# Fitting an antibody to ubiquitin-like protein 4B

One face of the ubiquitin-like domain of bovine ubiquitin-like protein 4B carries a patch of leucine and valine, spread over strands and loops and bordered by arginines. An antibody Fv is modeled over this surface.

Target sequence: MFLTVKLLLGRRCSLKVSGQESVAMLKKLVSERLHVPEEQQHLLFRGQLLADDKRLSDYRIGPNASISVVVRPLEK

Starting antibody: VH: QVQLLESGAVLARPGTSVKISCKASGFNITDYITHWVKQRPGQGLEWIGGNNASTGKTMYDPKFQGRVTITADTSTSTVFMELSSLRSEDTAVYYCARNSDLPRFYWGQGTLVTVSS VL: DIQMTQSPSSLSASVGDRVTITCKASQDKGILVSWYQQKPEKAPKSLIYYDIFLVDGVPSRFSGSGSGTDYTLTISSLQPEDFATYYCLQKSVKSYTFGGGTKVEIK

Structure prediction before any mutation:
């Protein structure tokens, strides 16, 4: 299935994934495509934060779903 | 227009149960988490729990676990919160609230529950 | 559980003052912080979401900042309509927790 992944500041991409993939794996794909380190990513689906150890199907994320990414700046 | 309409005020006796409703319009409740929030008179906000009507899963604050049941009826676009074994400290306003894709919560008007002997 | 310690519990300030309210999370376990304003006998109103983003229609004198466990709401120049109680809320994958609130009173 294809997902739309959006940074809150307007950058986005389309990713092809399986519902059996983990949220952690989705963060790896987002890192490769949008150049955001995995450990700085907070992924949300319909306002719900996604846990790294859950599968996309655990949230019932379906085809053409929109995933928001909030990037936590590195410490200062 | 997104709206959350809660059921009317309740006067209840200790040891009984109350079930309050939150009817949603302008959106599909399976698309968002519906939360319940408690506020005692003159006190702060407390998160009770949240229901994902798409998965049927509910998160609860441990403080309320075991006394609260949050359910959804998608056919009527209504989310419910049932609080059992009522005590005087359960006297409060209870809000339902929805998360947003956009950054705002939508809040119900609040339901006053008064527990008196 | 993640606890949110909000300070101060109340403050008095004059119109035009810079007001700072803080929340400290007991853990940094991938939390996002939001800020709410509540006036007496009204439902809360969203001000700041996901740490720093201003809700549409909220005046620019409000700002959010923070990282890790420490989060701040700032009102750069307090106005009469800003008399209210303010709450932080942490969102995590497991739970949500409000801070205890800060009542802002105008001198």
């Amino acid at each position: 299935m294809f997902l739309t992944v959006k940074l809150l500041l307007g950058r986005r991409c389309s990713l092809k994934v399986s519902g059996q993939e983990s949220v952690a794996m989705l963060k790896k794909l987002v890192s490769e495509r949008l150049h955001v380190p995995e450990e700085q990513q907070h992924l949300l689906f319909r306002g719900q934060l996604l846990a790294d150890d859950k599968r996309l199907s655990d949230y019932r994320i379906g085809p053409n779903a929109s995933i928001s990414v909030v990037v936590r700046p590195l410490e200062k | 227009q997104v709206q959350l309409l809660e059921s009317g005020a309740v006067l209840a006796r200790p040891g009984t149960s109350v079930k309050i409703s939150c009817k949603a319009s302008g959106f599909n409740i399976t698309d968002y988490i519906t939360h319940w929030v408690k506020q005692r008179p003159g006190q702060g906000l407390e998160w009770i729990g949240g229901n994902n009507a798409s998965t049927g899963k509910t998160m609860y604050d441990p403080k309320f676990q075991g006394r609260v049941t949050i359910t959804a009826d998608t056919s009527t676009s209504t989310v419910f919160m049932e609080l059992s074994s009522l005590r005087s400290e359960d006297t409060a306003v209870y809000y339902c609230a929805r998360n947003s894709d956009l950054p705002r919560f939508y809040w119900g008007q609040g339901t006053l529950v008064t527990v008196s002997s | 559980d993640i606890q949110m310690t909000q300070s101060p519990s109340s403050l008095s300030a004059s119109v035009g003052d810079r007001v700072t309210i803080t929340c400290k999370a007991s853990q940094d376990k991938g939390i996002l912080v939001s800020w709410y304003q509540q006036k007496p006998e009204k439902a809360p109103k969203s001000l700041i979401y996901y740490d720093i983003f201003l809700v549409d229609g909220v005046p620019s004198r409000f700002s959010g900042s923070g990282s890790g466990t420490d989060y701040t709401l700032t009102i750069s120049s307090l106005q009469p309509e800003d008399f209210a109680t303010y709450y932080c809320l942490q969102k995590s994958v497991k739970s949500y927790t409000f801070g205890g609130g800060t009542k802002v009173e105008i001198k």

Structures and binding effects alike are computed estimates, untested by experiment. Each trial mutates the best design so far, the incumbent, and is compared with it. Antibody residues are marked VH or VL and numbered sequentially along each chain; unmarked residues belong to the target.

## 1. What does VL Tyr50Lys/Asp51Gln do?

Predicted binding is sharply reduced. In the incumbent's CDR-L2, VL Tyr50 rests on Leu8, Leu44 and Val70, while VL Asp51 forms a salt bridge with Arg72. The mutant cannot be placed reliably, plausibly because it brings charge to a hydrophobic patch while neutralizing an arginine's partner.

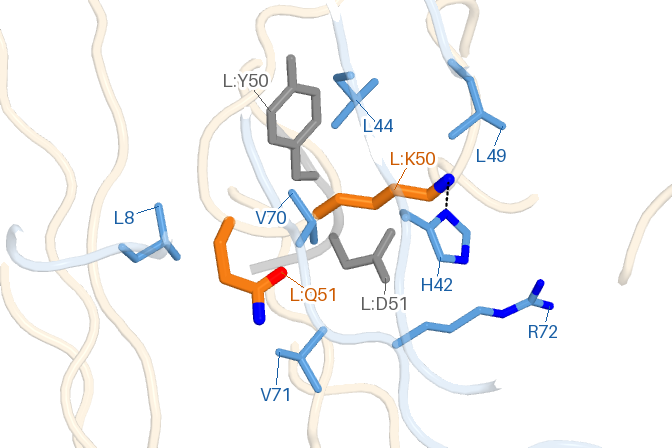
VL Tyr50Lys/Asp51Gln near Leu8, Leu44, Val70 and Arg72, with old side chains gray, new ones orange and target residues blue. Throughout, dashed lines are the polar contacts of just the one model drawn; the text goes by what most predictions agree on, which may be fewer bonds.

## 2. How does VH Lys57Glu/VL Tyr96Ser fare?

It scores level with the incumbent and is not kept. VH Lys57 only grazes Asp58, as VL Tyr96 does Gly47, and neither replacement holds a steady contact. Both positions appear peripheral.

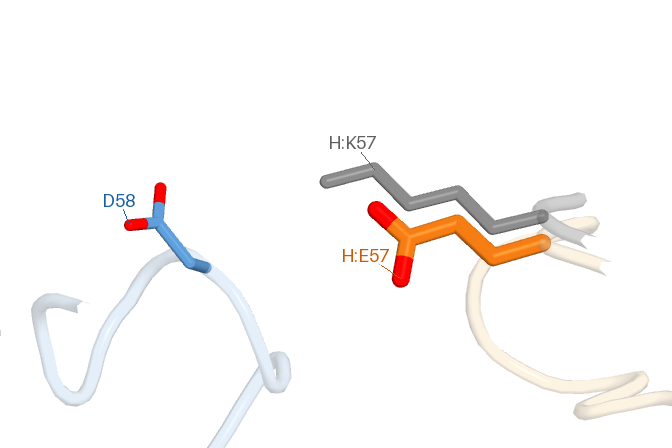
VH Lys57Glu beside target Asp58.

## 3. What follows from VH Asp31Leu/Asp101Tyr?

The pair is predicted to destabilize the complex severely, leaving no dependable pose. VH Asp31 in CDR-H1 normally packs against Arg46 and pairs with its charge, while VH Asp101 in CDR-H3 brushes Arg46 and Gly47. Removing both acids near this arginine may be the cause.

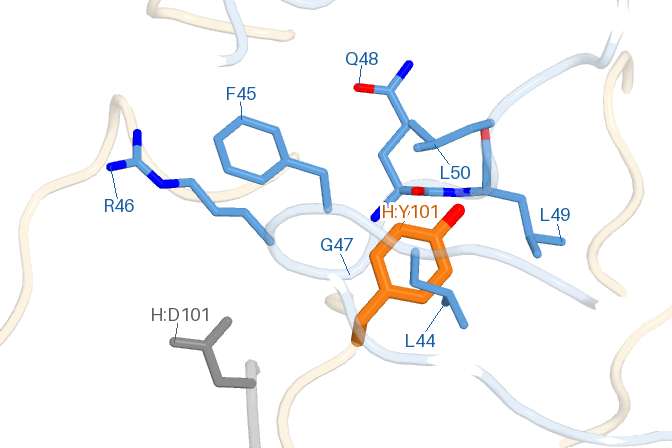
VH Asp101Tyr overlaid on the incumbent's pose, near Arg46 and Gly47.

## 4. What about VH Asn52Lys/Asn99Val?

This variant scores far below the incumbent, and its placement is uncertain. The original VH Asn52 hydrogen-bonds to Gln48, and VH Asn99 to the Gly47 backbone. A long, charged lysine and a nonpolar valine may fit these polar sites poorly.

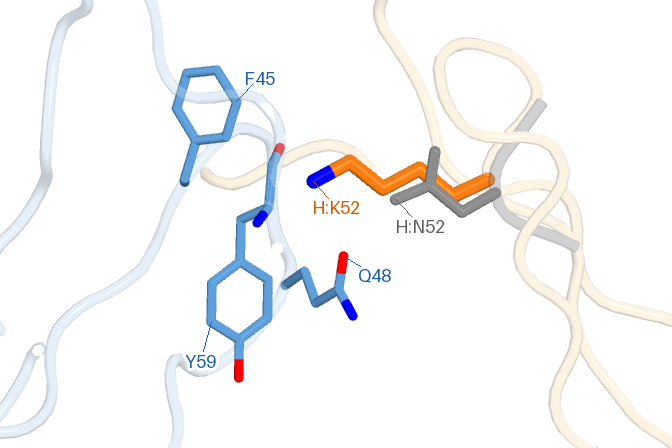
VH Asn52Lys overlaid on the incumbent's pose, near Phe45, Gln48 and Tyr59.

## 5. Where does VL Asp28Tyr/Leu32Arg land?

It is expected to be a much weaker binder. In CDR-L1, VL Asp28 pairs with Arg72, and VL Leu32 nestles among His42, Leu44, Leu49 and Val70. No clear pose emerges after mutation, but burying arginine in that largely hydrophobic site would probably be costly.

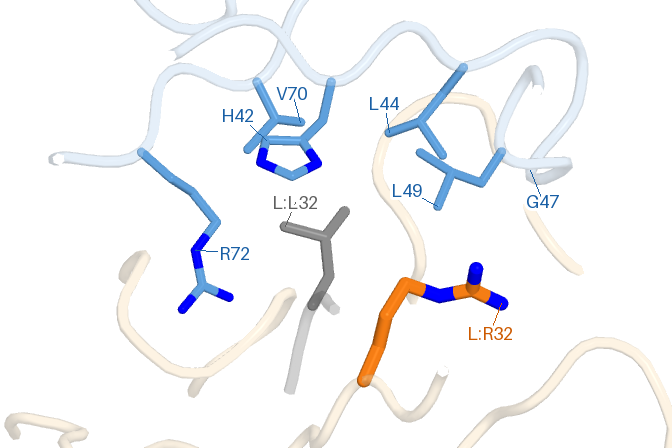
VL Leu32Arg among His42, Leu44, Leu49 and Val70.

## 6. What comes of VH Thr55Asp/VL Val93Arg?

The design underperforms badly in silico and finds no settled position. VH Thr55 ordinarily lies against Tyr59 and Arg60, and VL Val93 against Leu49 and Ala51. Those last two nonpolar neighbors may not accommodate a bulky charge, though either mutation could contribute.

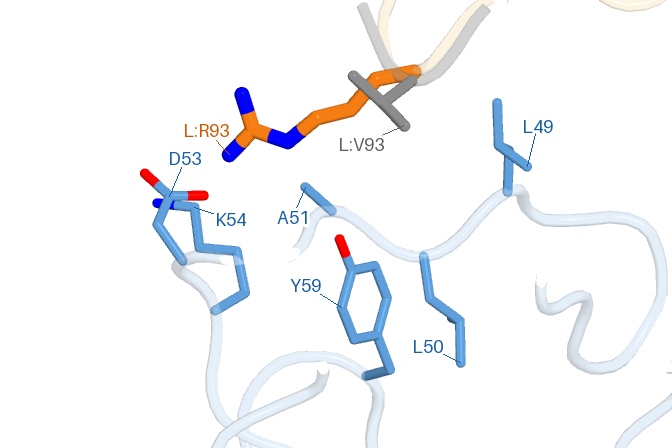
VL Val93Arg beside Leu49, Leu50 and Ala51.

## 7. How does VH Asn52Glu/Asp101Glu compare?

Predicted binding is reduced, though less drastically than in the earlier losses. Gln48's hydrogen-bond partner becomes an acid, and the acid near Arg46 grows by one carbon. Without a trustworthy mutant pose, the contacts cannot say which matters.

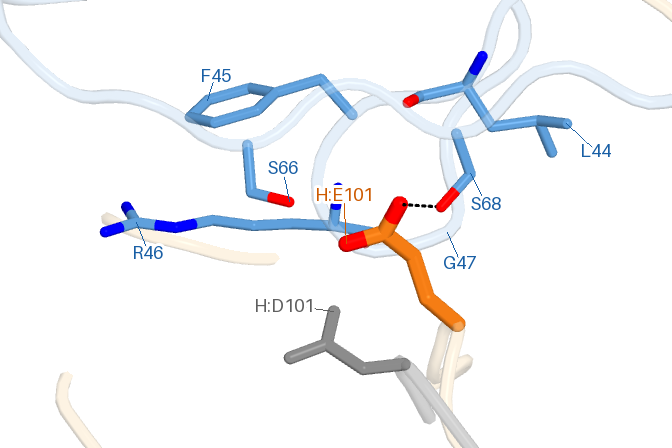
VH Asp101Glu near Phe45, Arg46 and Gly47.

## 8. What happens with VH Asp101Gln/VL Asp51Gln?

It falls far below the incumbent in silico, with no well-defined pose. Neutral amides replace an acid near Arg46 and another paired with Arg72. Glutamine can hydrogen-bond but cannot form a salt bridge, so lost charge complementarity is a reasonable suspect.

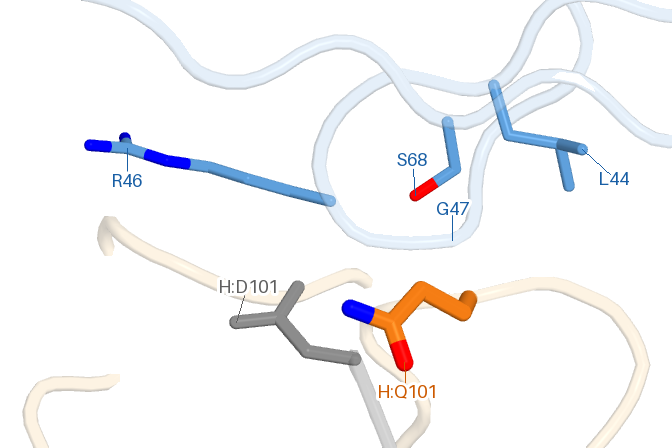
VH Asp101Gln overlaid on the incumbent's pose, near Leu44, Arg46 and Gly47.

## 9. What is the effect of VH Thr55Glu/VL Lys91Leu?

Predicted binding is essentially unchanged, and the incumbent stays. VH Glu55 keeps contact with Arg60 but gives up Tyr59, while VL Leu91 packs against Leu49, which the lysine hardly reaches. Elsewhere, VH Tyr32 meets Arg46 and VH Asn52 loses its bond to Gln48. The gains and losses may cancel.

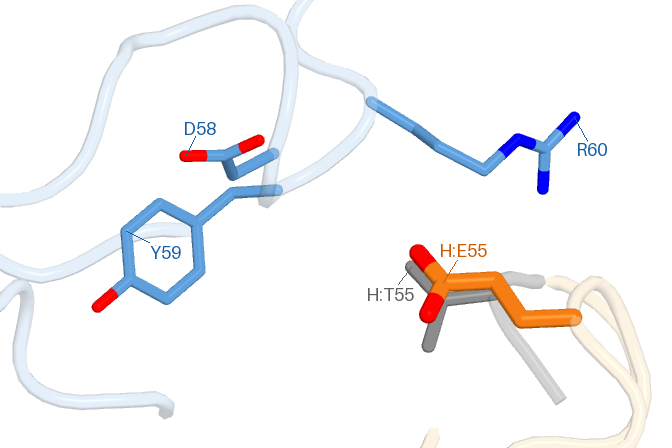
VH Thr55Glu beside Asp58, Tyr59 and Arg60.

## 10. How does VH Asn99His/VL Ser92Pro perform?

A much weaker binder is expected, and its orientation is unresolved. VH Asn99 bonds to the Gly47 backbone in the incumbent, whereas VL Ser92 merely skims Leu49. Proline might distort CDR-L3 here, but this pair does not isolate its effect.

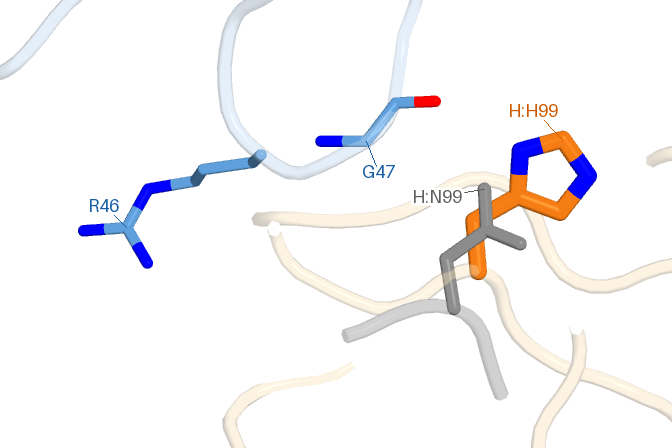
VH Asn99His beside Arg46 and Gly47.

## 11. What does VL Asp51Glu/Val93Asn change?

It is predicted to destabilize the complex greatly, and no convincing pose remains. The acid facing Arg72 lengthens, and a polar amide replaces the valine against Leu49 and Ala51. Salt-bridge geometry, nonpolar packing or both may suffer.

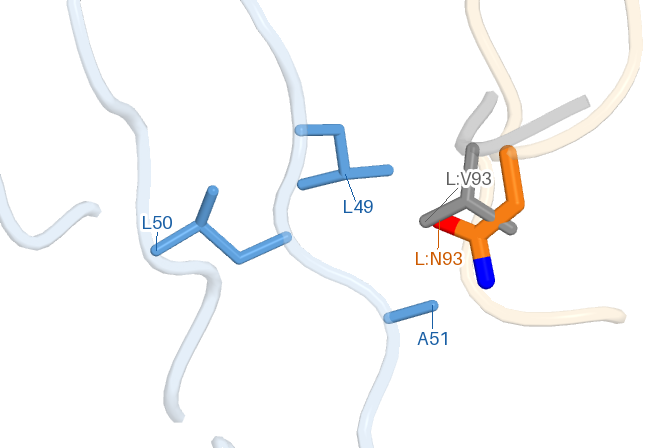
VL Val93Asn near Leu49, Leu50 and Ala51.

## 12. Where does VH Ser54Asp/Asn99His stand?

It scores about the same as the incumbent and is set aside. VH Asp54 retains a backbone hydrogen bond with Arg60 and adds a salt bridge to Arg46, while VH His99 trades the Gly47 hydrogen bond for packing. VH Thr30 gains a backbone bond to Arg46, but VH Asp31 stops packing there, and Gln48 loses its contacts with VH Ile33 and VH Asn52. The histidine shared with trial 10 thus seems tolerable in this company.

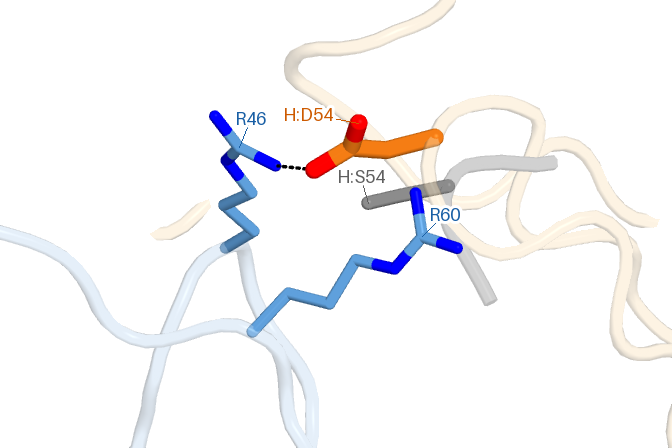
VH Ser54Asp with Arg46 and Arg60.

## 13. What results from VL Gly30Arg/Leu32Pro?

Predicted binding drops steeply, leaving the pose in doubt. VL Gly30 has only glancing contacts with His42, Leu49 and Arg72, but VL Leu32 covers the hydrophobic patch. Proline could sacrifice that packing and bend the loop.

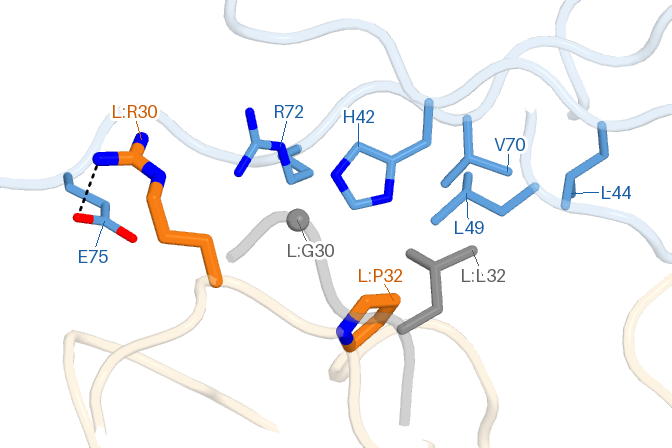
VL Gly30Arg/Leu32Pro near His42, Leu44, Val70 and Arg72.

## 14. How does VL Lys91Gln/Val93Pro fare?

It outperforms the incumbent in silico, and both mutations carry forward. Where lysine just brushes Leu49, VL Gln91 hydrogen-bonds to the Gly47 backbone. VL Pro93 keeps valine's contacts with Leu49 and Ala51 and adds Leu50. VH Tyr32 also gains packing against Arg46, while VH Asn99 loses its Gly47 bond. An amide and a compact nonpolar ring plausibly suit this target loop's mix of accessible backbone and hydrophobic side chains.

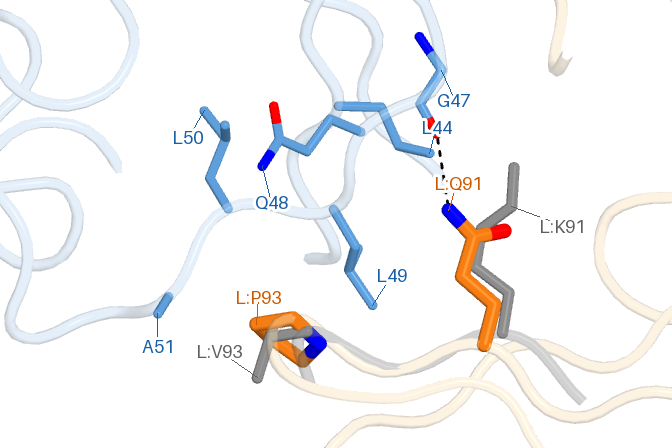
VL Lys91Gln/Val93Pro along Gly47, Leu49, Leu50 and Ala51.

## 15. What about VH Asn99Ser/VL Tyr50Lys?

This pair scores far below the new incumbent and cannot be positioned with confidence. VH Asn99 now scarcely contacts Gly47, whereas VL Tyr50 still covers Leu8, Leu44 and Val70. Together with trial 1, this points toward the lost aromatic ring, without isolating it.

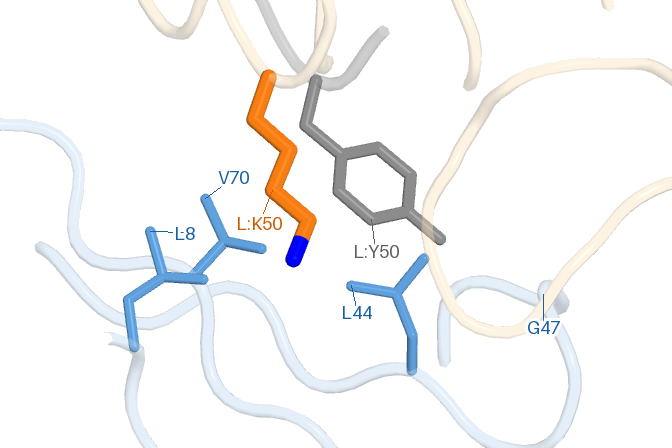
VL Tyr50Lys near Leu8, Leu44 and Val70.

## 16. What comes of VH Leu102His/VL Gly30Arg?

Predicted binding is improved, making this the incumbent. Unlike glycine, which only skims His42 and Leu49, VL Arg30 packs against Glu39, hydrogen-bonds to that residue's backbone and makes a backbone hydrogen bond with His42. VH His102 grazes Leu8, where leucine has no steady contact, and VL Gln91 gains packing against Leu49.

These additions may outweigh the new arginine's closeness to positively charged Lys27. Its presence here also suggests that proline is the problem in trial 13.

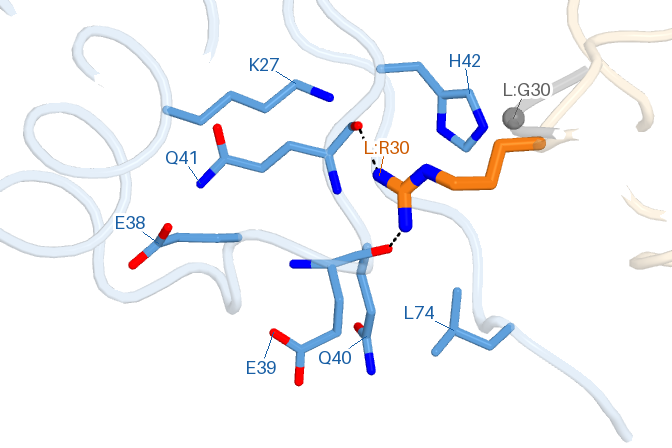
VL Gly30Arg near Lys27, Glu39 and His42.

## 17. What does VL Leu32Ser/Ser92Lys do?

The variant underperforms heavily in silico, with no reliable pose. A small polar serine replaces the leucine against His42 and Leu44, while lysine introduces charge near Leu49. As in trials 5 and 13, lost hydrophobic packing is a likely contributor.

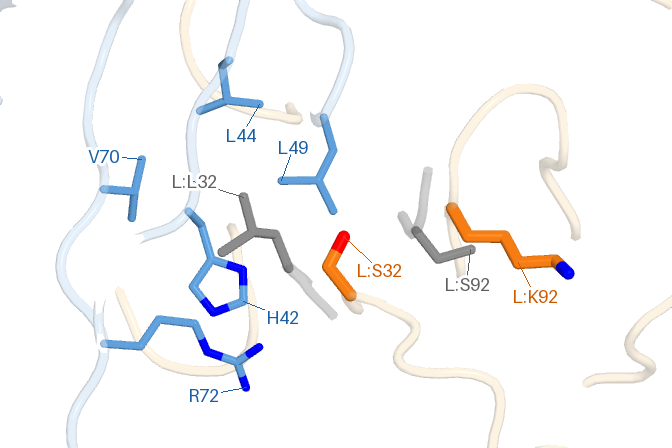
VL Leu32Ser/Ser92Lys near His42, Leu44 and Leu49.

## What this target wants from a binder

The best design comes from trial 16 and combines VH Leu102His with VL Gly30Arg/Lys91Gln/Val93Pro. It is expected to be a much stronger binder than the starting antibody, although its interface is modeled with only moderate confidence.

Final antibody: VH: QVQLLESGAVLARPGTSVKISCKASGFNITDYITHWVKQRPGQGLEWIGGNNASTGKTMYDPKFQGRVTITADTSTSTVFMELSSLRSEDTAVYYCARNSDHPRFYWGQGTLVTVSS VL: DIQMTQSPSSLSASVGDRVTITCKASQDKRILVSWYQQKPEKAPKSLIYYDIFLVDGVPSRFSGSGSGTDYTLTISSLQPEDFATYYCLQQSPKSYTFGGGTKVEIK

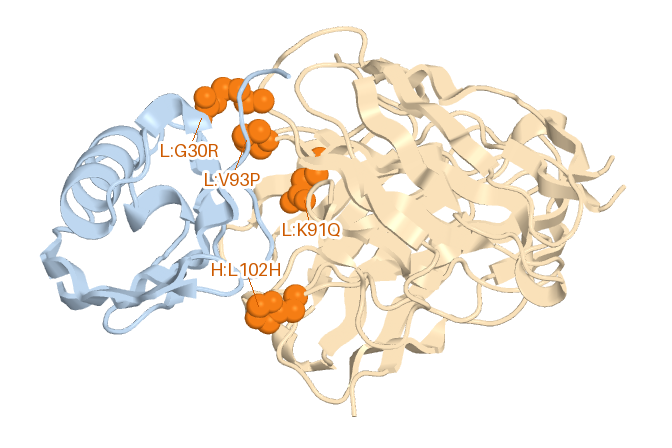
The final complex, with the target pale blue, the antibody pale orange and mutated side chains as orange spheres.

Because mutations come in pairs, preferences at single positions are inferences. The predictions favor leucine at VL 32 and an aromatic ring at VL 50 over the hydrophobic patch around Leu44. At its rim, they favor short acids: VL Asp51 facing Arg72, and VH Asp31 and VH Asp101 near Arg46. They also favor an amide at VL 91 and a compact nonpolar residue at VL 93 along the Gly47 to Ala51 loop, plus arginine at VL 30 reaching Glu39.

The changes to avoid, by these predictions, are charge, small polar groups or proline in place of the side chains covering the patch, polar residues at VL 93, and neutralizing or lengthening those aspartates.